# Mutations in a nanobody against a lactococcin 972 family bacteriocin

## The starting design

The starting design was a 117-residue nanobody set against a largely loop-formed surface of a lactococcin 972 family bacteriocin from Kroppenstedtia. The target sequence may represent one domain of the protein.

Target: MSLALALTFASVSSANAASGSVDLTDVAPLKSDAVTPFSENVGGGTWDYGTRLVNFGTQKEVYSNYYHATKNHGSTAQIGTKSNSSCVRPKSTSYASARGGLFDSTRAFWNTSCKP

Starting nanobody: EVQLVESGGGLVQTGGSLRLSCTASGSISSFNGMGWYRQVPGTQYELVAGIFKSGSIIYEDSVKGRFTISRDNAKNTLYLQMNSLKPEDTGMYYCAGYSGALQKQSWGQGTQVTVSS

Here is the predicted structure of the unmutated complex.
């Protein structure tokens, strides 16, 4: 008589998001071209983003740089009414940046859904 | 339009202290943030200190640890406490408030700070 053990596993495969963003409006920007303050692995790629002071602190620059080895991908930098985006093929970094007022609403985005 | 008026500037010796005030003619609760800027005439404006709506604060490196920015929204007033003043802190100090929704920055007329040796 064989006793069969049924193993129950409750693994839930997380679906990779096709895009994401972060609100940087209230994040204190760096004074200079310092090392990127935020770097995350998202969507199967590497996302570097942040803000920095420019023009003696009278302006703020937001940047969003996203690398993906296997998918078309892109990034967007938004500040105030400005929005700049880039979309590139695999194995290149998408670079996006924009400048506006120090206190403007500010957001960085990444995606793997754009078409170059 | 909200008007901003600075006060509290003056002549002080090296090592002294001053407290600047910036009073708004109306509510500052609509601003995304406020800050203090300074200029020696004929030169570039520079940020001294900024305070975001959330309360996050930034300082220019040369004033960090000596200056403290604060805001009282109920009194519609922004402050800059300046301690351990140095001659290089001399300049015209301006209060500014920014509405991101309106893409509009309001500036005061300025208050002179002079630090003697």
């Amino acid at each position: 008589m064989s006793l069969a053990l049924a193993l129950t596993f409750a693994s839930v495969s997380s679906a990779n998001a096709a895009s994401g963003s972060v609100d940087l409006t209230d994040v204190a920007p760096l004074k200079s071209d310092a090392v990127t303050p935020f770097s995350e692995n998202v969507g199967g790629g590497t996302w570097d983003y942040g803000t920095r002071l420019v023009n003696f602190g009278t302006q703020k620059e937001v940047y969003s740089n996203y690398y993906h080895a296997t998918k078309n991908h892109g990034s967007t930098a938004q500040i105030g009414t400005k929005s700049n985006s880039s979309c590139v093929r695999p194995k290149s970094t998408s670079y996006a940046s924009a400048r506006g007022g120090l206190f403007d609403s500010t957001r960085a985005f990444w995606n793997t859904s754009c078409k170059p | 339009e909200v008007q901003l008026v600075e006060s509290g500037g003056g002549l002080v010796q090296t090592g002294g202290s001053l407290r600047l005030s910036c009073t708004a003619s109306g509510s500052i609760s609509s601003f995304n943030g406020m800050g203090w800027y300074r200029q020696v005439p004929g030169t570039q404006y520079e940020l001294v200190a900024g305070i975001f709506k959330s309360g996050s604060i930034i300082y220019e490196d040369s004033v960090k640890g000596r200056f403290t920015i604060s805001r009282d929204n109920a009194k519609n007033t922004l402050y800059l406490q300046m301690n351990s003043l140095k001659p290089e802190d001399t300049g015209m100090y301006y209060c500014a408030g920014y509405s991101g929704a309106l893409q509009k920055q309001s500036w005061g007329q300025g208050t002179q700070v002079t630090v003697s040796s």

All structures and outcomes here were predicted by computer, and none was tested experimentally. Numbering runs sequentially along each chain rather than following an antibody scheme.

The nanobody's N32 (CDR1), F52 (CDR2) and Y98 (CDR3) gathered around target F103, and Y98 also hydrogen-bonded to target D104. CDR2 covered the target loop from D26 to P29. In the framework, Y37, Q44 and L47 lay along target F56 to T58, and D61 met target K31.

Each design was compared with the template, the best design up to that point. Mutations always refer to the nanobody.

## Design 1: Y98→F and Q103→N

With Y98→F and Q103→N in CDR3, predicted affinity fell. F98 still packed against target F103 but lacked the hydroxyl to bond with target D104. N103 formed its own hydrogen bond to D104, which apparently did not compensate.

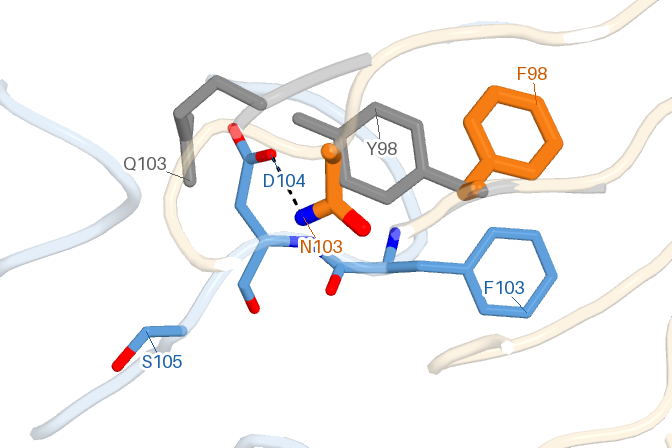
Y98→F and Q103→N near target F103 and D104, with old side chains gray, new ones orange and target residues blue. These views use one predicted model apiece and draw its polar contacts as dashes; the description keeps to bonds found in a majority of the models.

## Design 2: G33→F

G33→F was predicted to weaken binding greatly. This CDR1 glycine had just grazed target F103, and the mutant could not be placed reliably. There was probably no room for a ring.

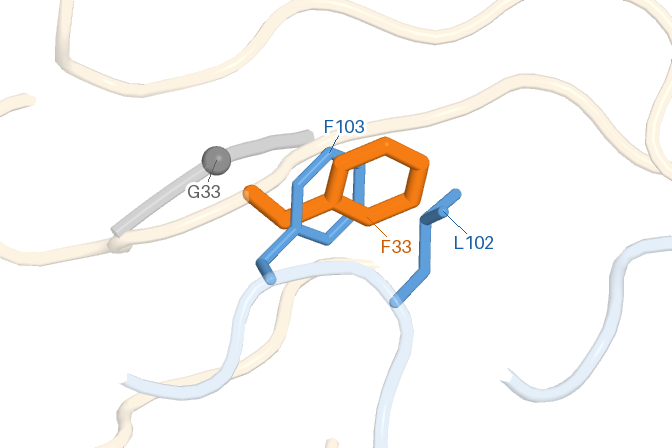
G33→F overlaid on the template's pose beside target L102 and F103.

## Design 3: G100→A and Q103→R

Computed binding went down with G100→A and Q103→R. Position 100 made no lasting contact before or after. Q103 had brushed target G80, T81 and D104, whereas arginine reached only T81. The nanobody's N32 also lost its packing on target F103, a possible cause of the decline.

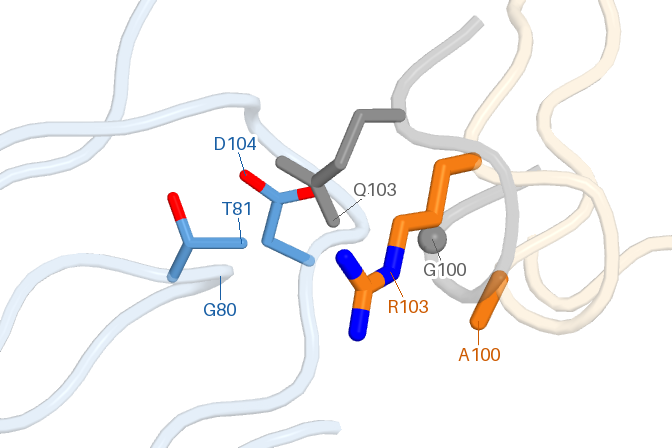
G100→A and Q103→R with target G80, T81 and D104.

## Design 4: G33→T, I51→T and F52→Y

Combining G33→T, I51→T and F52→Y made the modelled interaction much weaker, leaving no dependable pose. All three original residues had touched target F103, with F52 also covering the D26 loop, so any of the mutations could have contributed.

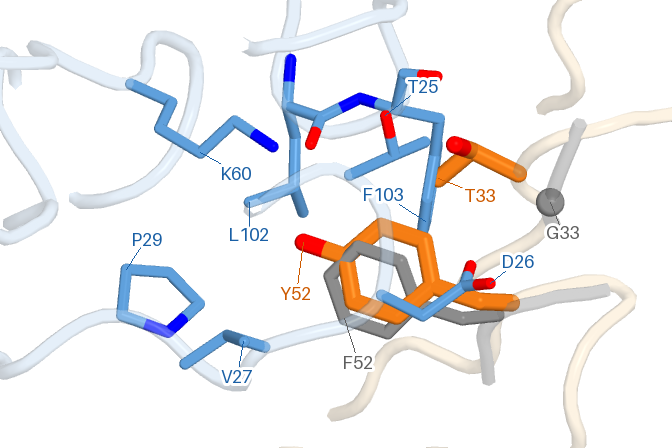
G33→T and F52→Y overlaid on the template's pose near target D26, P29 and F103.

## Design 5: F52→N and Y98→N

Predicted affinity fell sharply with F52→N and Y98→N, and the binding position became uncertain. Small polar amides replaced both rings flanking target F103, probably removing much of its hydrophobic cover.

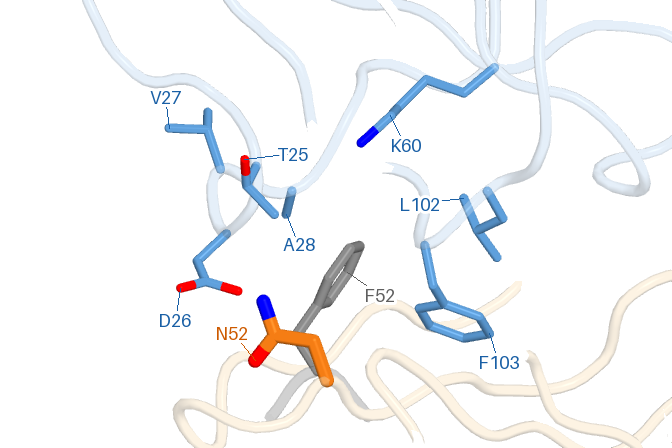
F52→N overlaid on the template's pose near target D26, L102 and F103.

## Design 6: G33→K

G33→K was predicted to be very harmful and gave no credible complex. A flexible, charged side chain fared as poorly as phenylalanine, suggesting that this spot beside target F103 needed glycine's small size or backbone freedom.

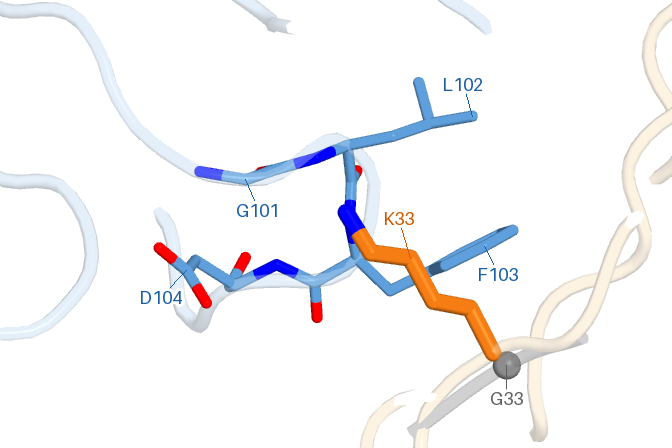
G33→K overlaid on the template's pose beside target F103 and D104.

## Design 7: G35→S, S54→G and G100→M

G35→S, S54→G and G100→M left computed binding about the same. S35 in CDR1 packed more closely on target F103, and M100 reached target S105. However, G54 in CDR2 kept only a faint contact with target D26, and N32 stopped packing on F103. Gains and losses may have cancelled, and the template was kept.

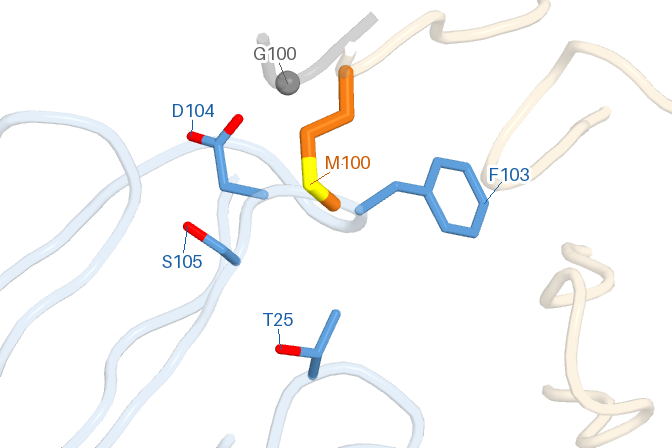
G100→M near target F103, D104 and S105.

## Design 8: M34→G and F52→Y

The modelled interaction got far weaker with M34→G and F52→Y, and no pose could be trusted. M34 had only skimmed target F103, but this position usually points into a nanobody's core, so glycine may have loosened CDR1. The hydroxyl added at position 52 may also have contributed.

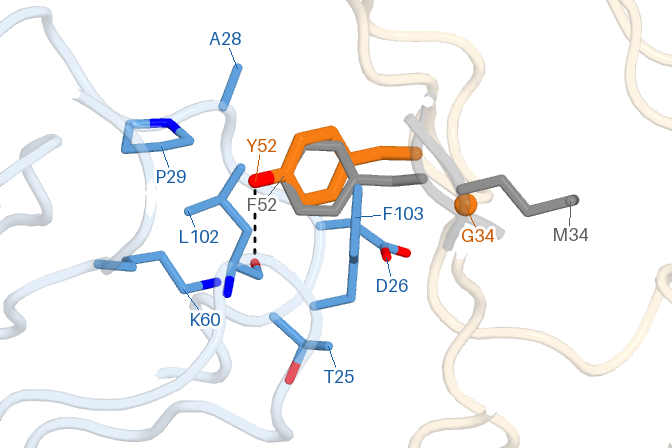
M34→G and F52→Y with target D26, P29 and F103.

## Design 9: G33→D, I51→P and S54→D

G33→D, I51→P and S54→D were predicted to weaken binding severely, with no reliable placement. Plausible causes included crowding of target F103 at position 33, backbone strain from proline in CDR2, and repulsion between D54 and target D26, where serine had rested.

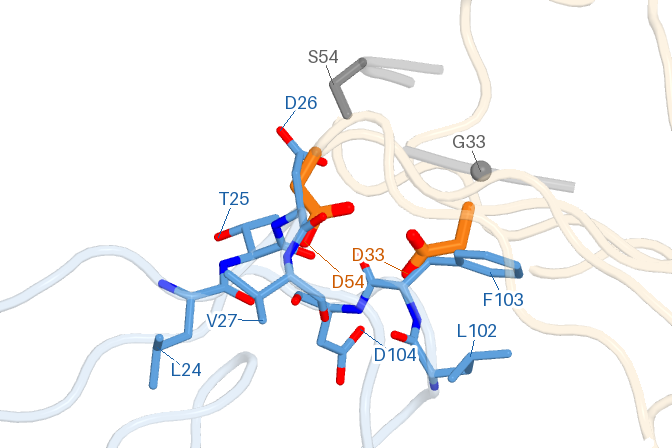
G33→D and S54→D overlaid on the template's pose near target D26 and F103.

## Design 10: I57→T, Y98→E and L102→T

With I57→T, Y98→E and L102→T, predicted affinity rose, and this design became the template. Positions 57 (CDR2) and 102 (CDR3) had no steady target contact before or after. E98 gave up tyrosine's bond to target D104, but packed on target G101 and F103 and hydrogen-bonded to the backbone of target L102 and F103. A carboxylate suits exposed backbone NH groups, which may have outweighed the like charge of nearby D104, although the mutation was not tested alone.

The nanobody's S54 and S56 gained hydrogen bonds to target D26. Meanwhile, L47 lost its contacts with target F56 and G57, and F52 left target P29.

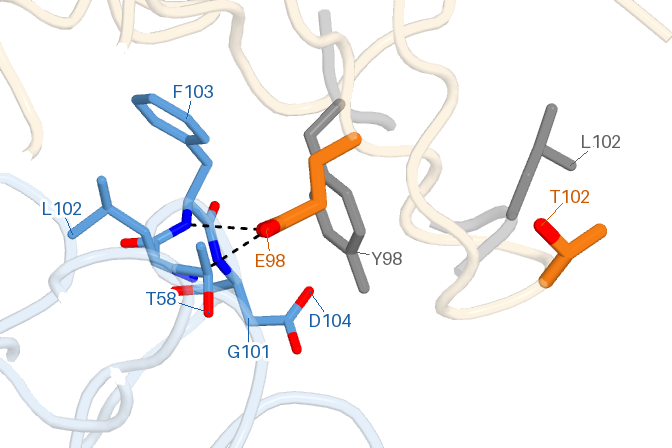
Y98→E and L102→T with target G101, L102, F103 and D104.

## Design 11: F52→P

Computed binding went down steeply with F52→P, and the complex was no longer well defined. Proline probably could not span target D26 and F103 as phenylalanine had, and it may have distorted CDR2.

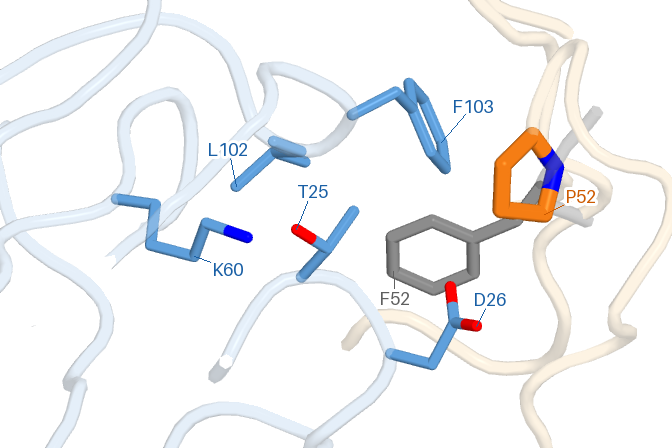
F52→P near target D26 and F103.

## Design 12: N32→S and F52→Y

N32→S with F52→Y was predicted to be highly harmful, yielding no convincing pose. N32 had packed on target F103 and hydrogen-bonded to target D104. Serine may have been too short to do both, though the accompanying tyrosine obscured the cause.

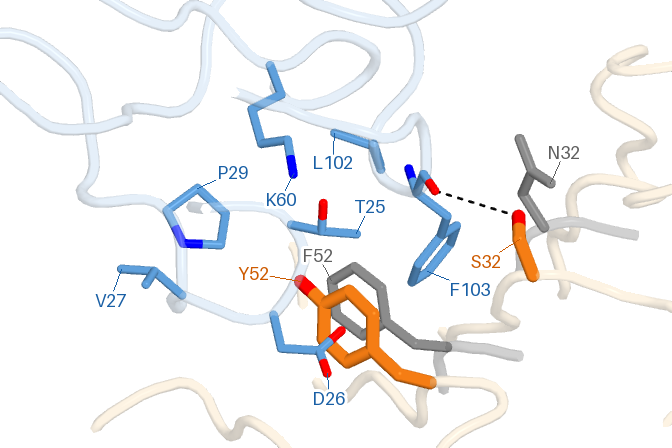
N32→S and F52→Y with target D26, L102 and F103.

## Design 13: E98→D, S99→D and Q105→Y

Predicted affinity fell heavily with E98→D, S99→D and Q105→Y in CDR3. The shorter D98 bonded to the backbone of target D104 but no longer to that of target L102 and F103. Y105 took over those bonds, abandoning glutamine's bond to target T58, while D99 made no steady contact.

The pose shifted. The nanobody's L47 regained target F56 and G57, and D61 formed a salt bridge with target K31, but S54 and S56 lost hydrogen bonds to target D26. The framework gains apparently did not make up for this.

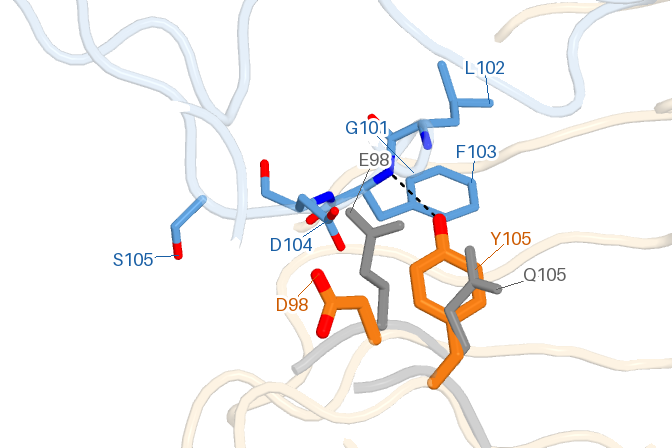
E98→D and Q105→Y near target G101, L102, F103 and D104.

## Design 14: I58→L

I58→L in CDR2 was predicted to strengthen binding and was carried into the template. Isoleucine had packed on target A28 and L102, whereas leucine only brushed target P29. The contacts did not explain the gain.

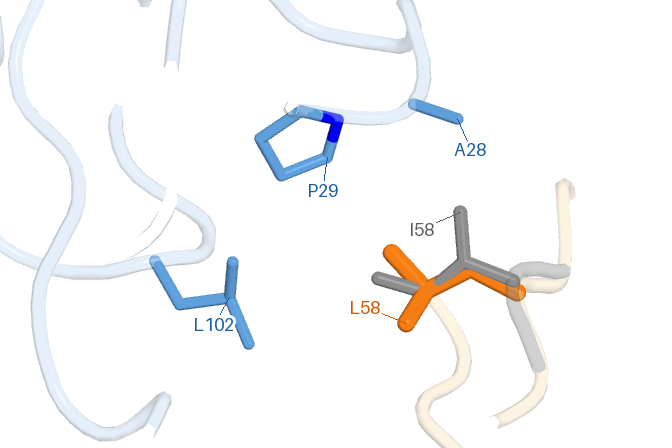
I58→L with target A28, P29 and L102.

## Design 15: F52→Y

F52→Y on its own made the modelled interaction weaker. Tyrosine still packed on target D26 and F103 but lost target T25. The added hydroxyl seemed to fit poorly, consistent with the earlier combinations that contained it.

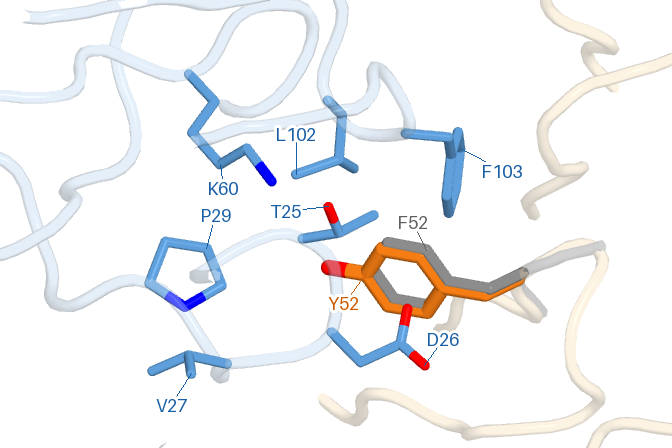
F52→Y near target T25, D26 and F103.

## Design 16: F31→L and Q103→G

Computed binding went up with F31→L and Q103→G, and both joined the template. Position 31 in CDR1 stayed clear of the target. Q103 had no steady contact in the previous template, while glycine lightly touched target G101 and D104. The nanobody's L47 gained packing on target L53, Q105 traded its hydrogen bond to target T58 for packing, and W107 left T58. Glycine may have let CDR3 settle differently, but the two mutations were not separated.

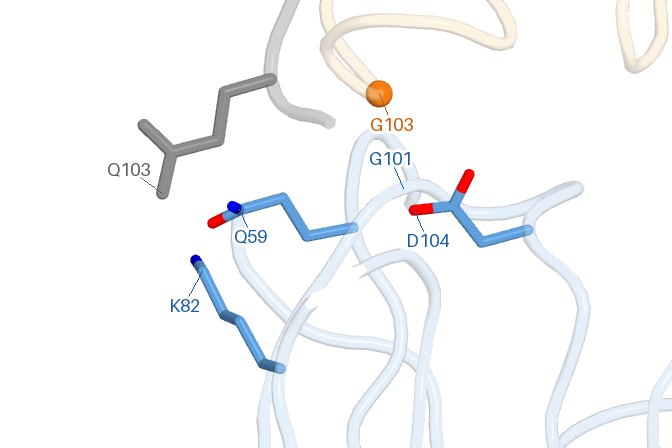
Q103→G near target G101 and D104.

## Design 17: E98→Y and G103→R

E98→Y and G103→R were predicted to weaken binding substantially. Tyrosine again packed on target F103 and bonded to target D104, and R103 formed a salt bridge with D104. However, glutamate's bonds to the backbone of target L102 to D104 disappeared. So did the bonds from N32 to target D104 and from S56 to target D26, and the salt bridge from E60 to target K31. The new charge pair seemed a poor trade for this network.

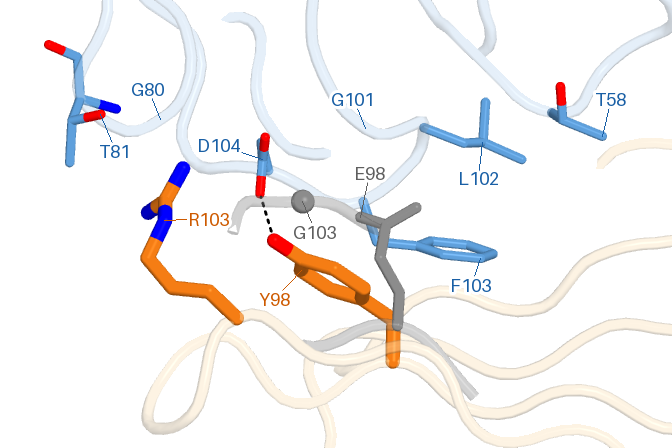
E98→Y and G103→R with target L102, F103 and D104.

## Design 18: I51→F and S54→N

The modelled interaction got much weaker with I51→F and S54→N in CDR2. F51 grazed target F103 just as isoleucine had. N54 rested on target D26 without serine's hydrogen bond, S56 lost a bond to D26 too, and N32 switched its bond from target D104 to the F103 backbone. The larger side chains may have displaced CDR2, and new packing by L47 and L58 did not appear to compensate.

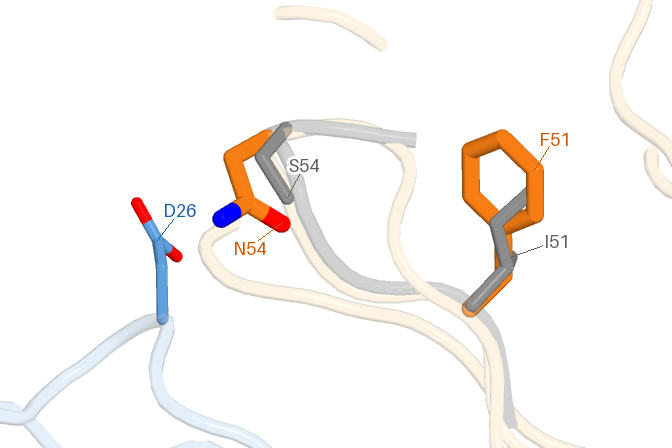
I51→F and S54→N with target D26.

## Design 19: G33→R and E98→R

Predicted affinity fell drastically with G33→R and E98→R, and the nanobody had no clear position. Although arginine might complement target D104, R33 probably crowded target F103, and R98 could not accept backbone hydrogen bonds as glutamate had.

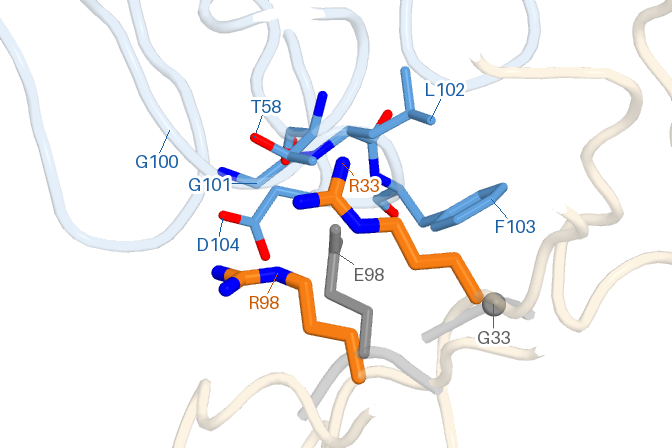
G33→R and E98→R overlaid on the template's pose near target L102, F103 and D104.

## The final design

Design 16 was the best overall, carrying F31→L, I57→T, I58→L, Y98→E, L102→T and Q103→G. Its predicted affinity was far above that of the starting design, and its interface was modelled with confidence.

Final nanobody: EVQLVESGGGLVQTGGSLRLSCTASGSISSLNGMGWYRQVPGTQYELVAGIFKSGSTLYEDSVKGRFTISRDNAKNTLYLQMNSLKPEDTGMYYCAGESGATGKQSWGQGTQVTVSS

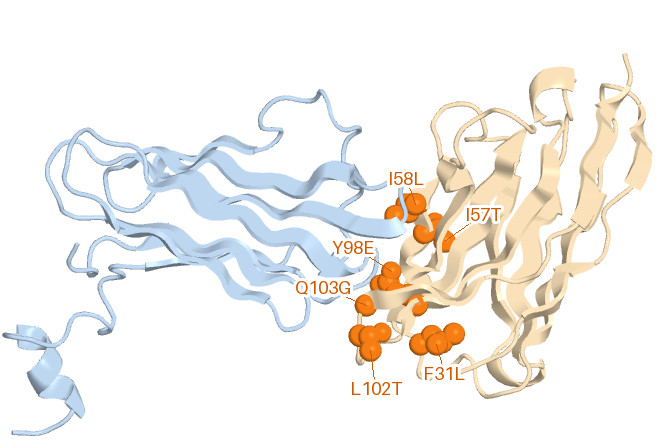
The final complex, with the target pale blue, the nanobody pale orange and side chains that differ from the start as orange spheres.

## What the predictions favored for this target

The predictions favored a nanobody that enclosed target F103 and hydrogen-bonded to its surroundings. Phenylalanine at position 52 bridged F103 and target T25 and D26. Asparagine at 32 packed on F103 and bonded to target D104, while glutamate at 98 reached the backbone from target L102 to D104. Small hydroxyl side chains at 54 and 56 bonded to target D26.

Around this center, the nanobody's Y37, Q44 and Q105 covered target F56 to T58, L47 packed on target L53 and L102, and E60 paired with target K31. Leucine was preferred to isoleucine at 58, and glycine at 103 was favored in combination with leucine at 31.

The predictions argued most clearly against adding a side chain at position 33 or replacing F52, even with tyrosine. Designs that replaced E98, placed arginine at 103 or enlarged S54 also fared worse, although each carried other mutations as well.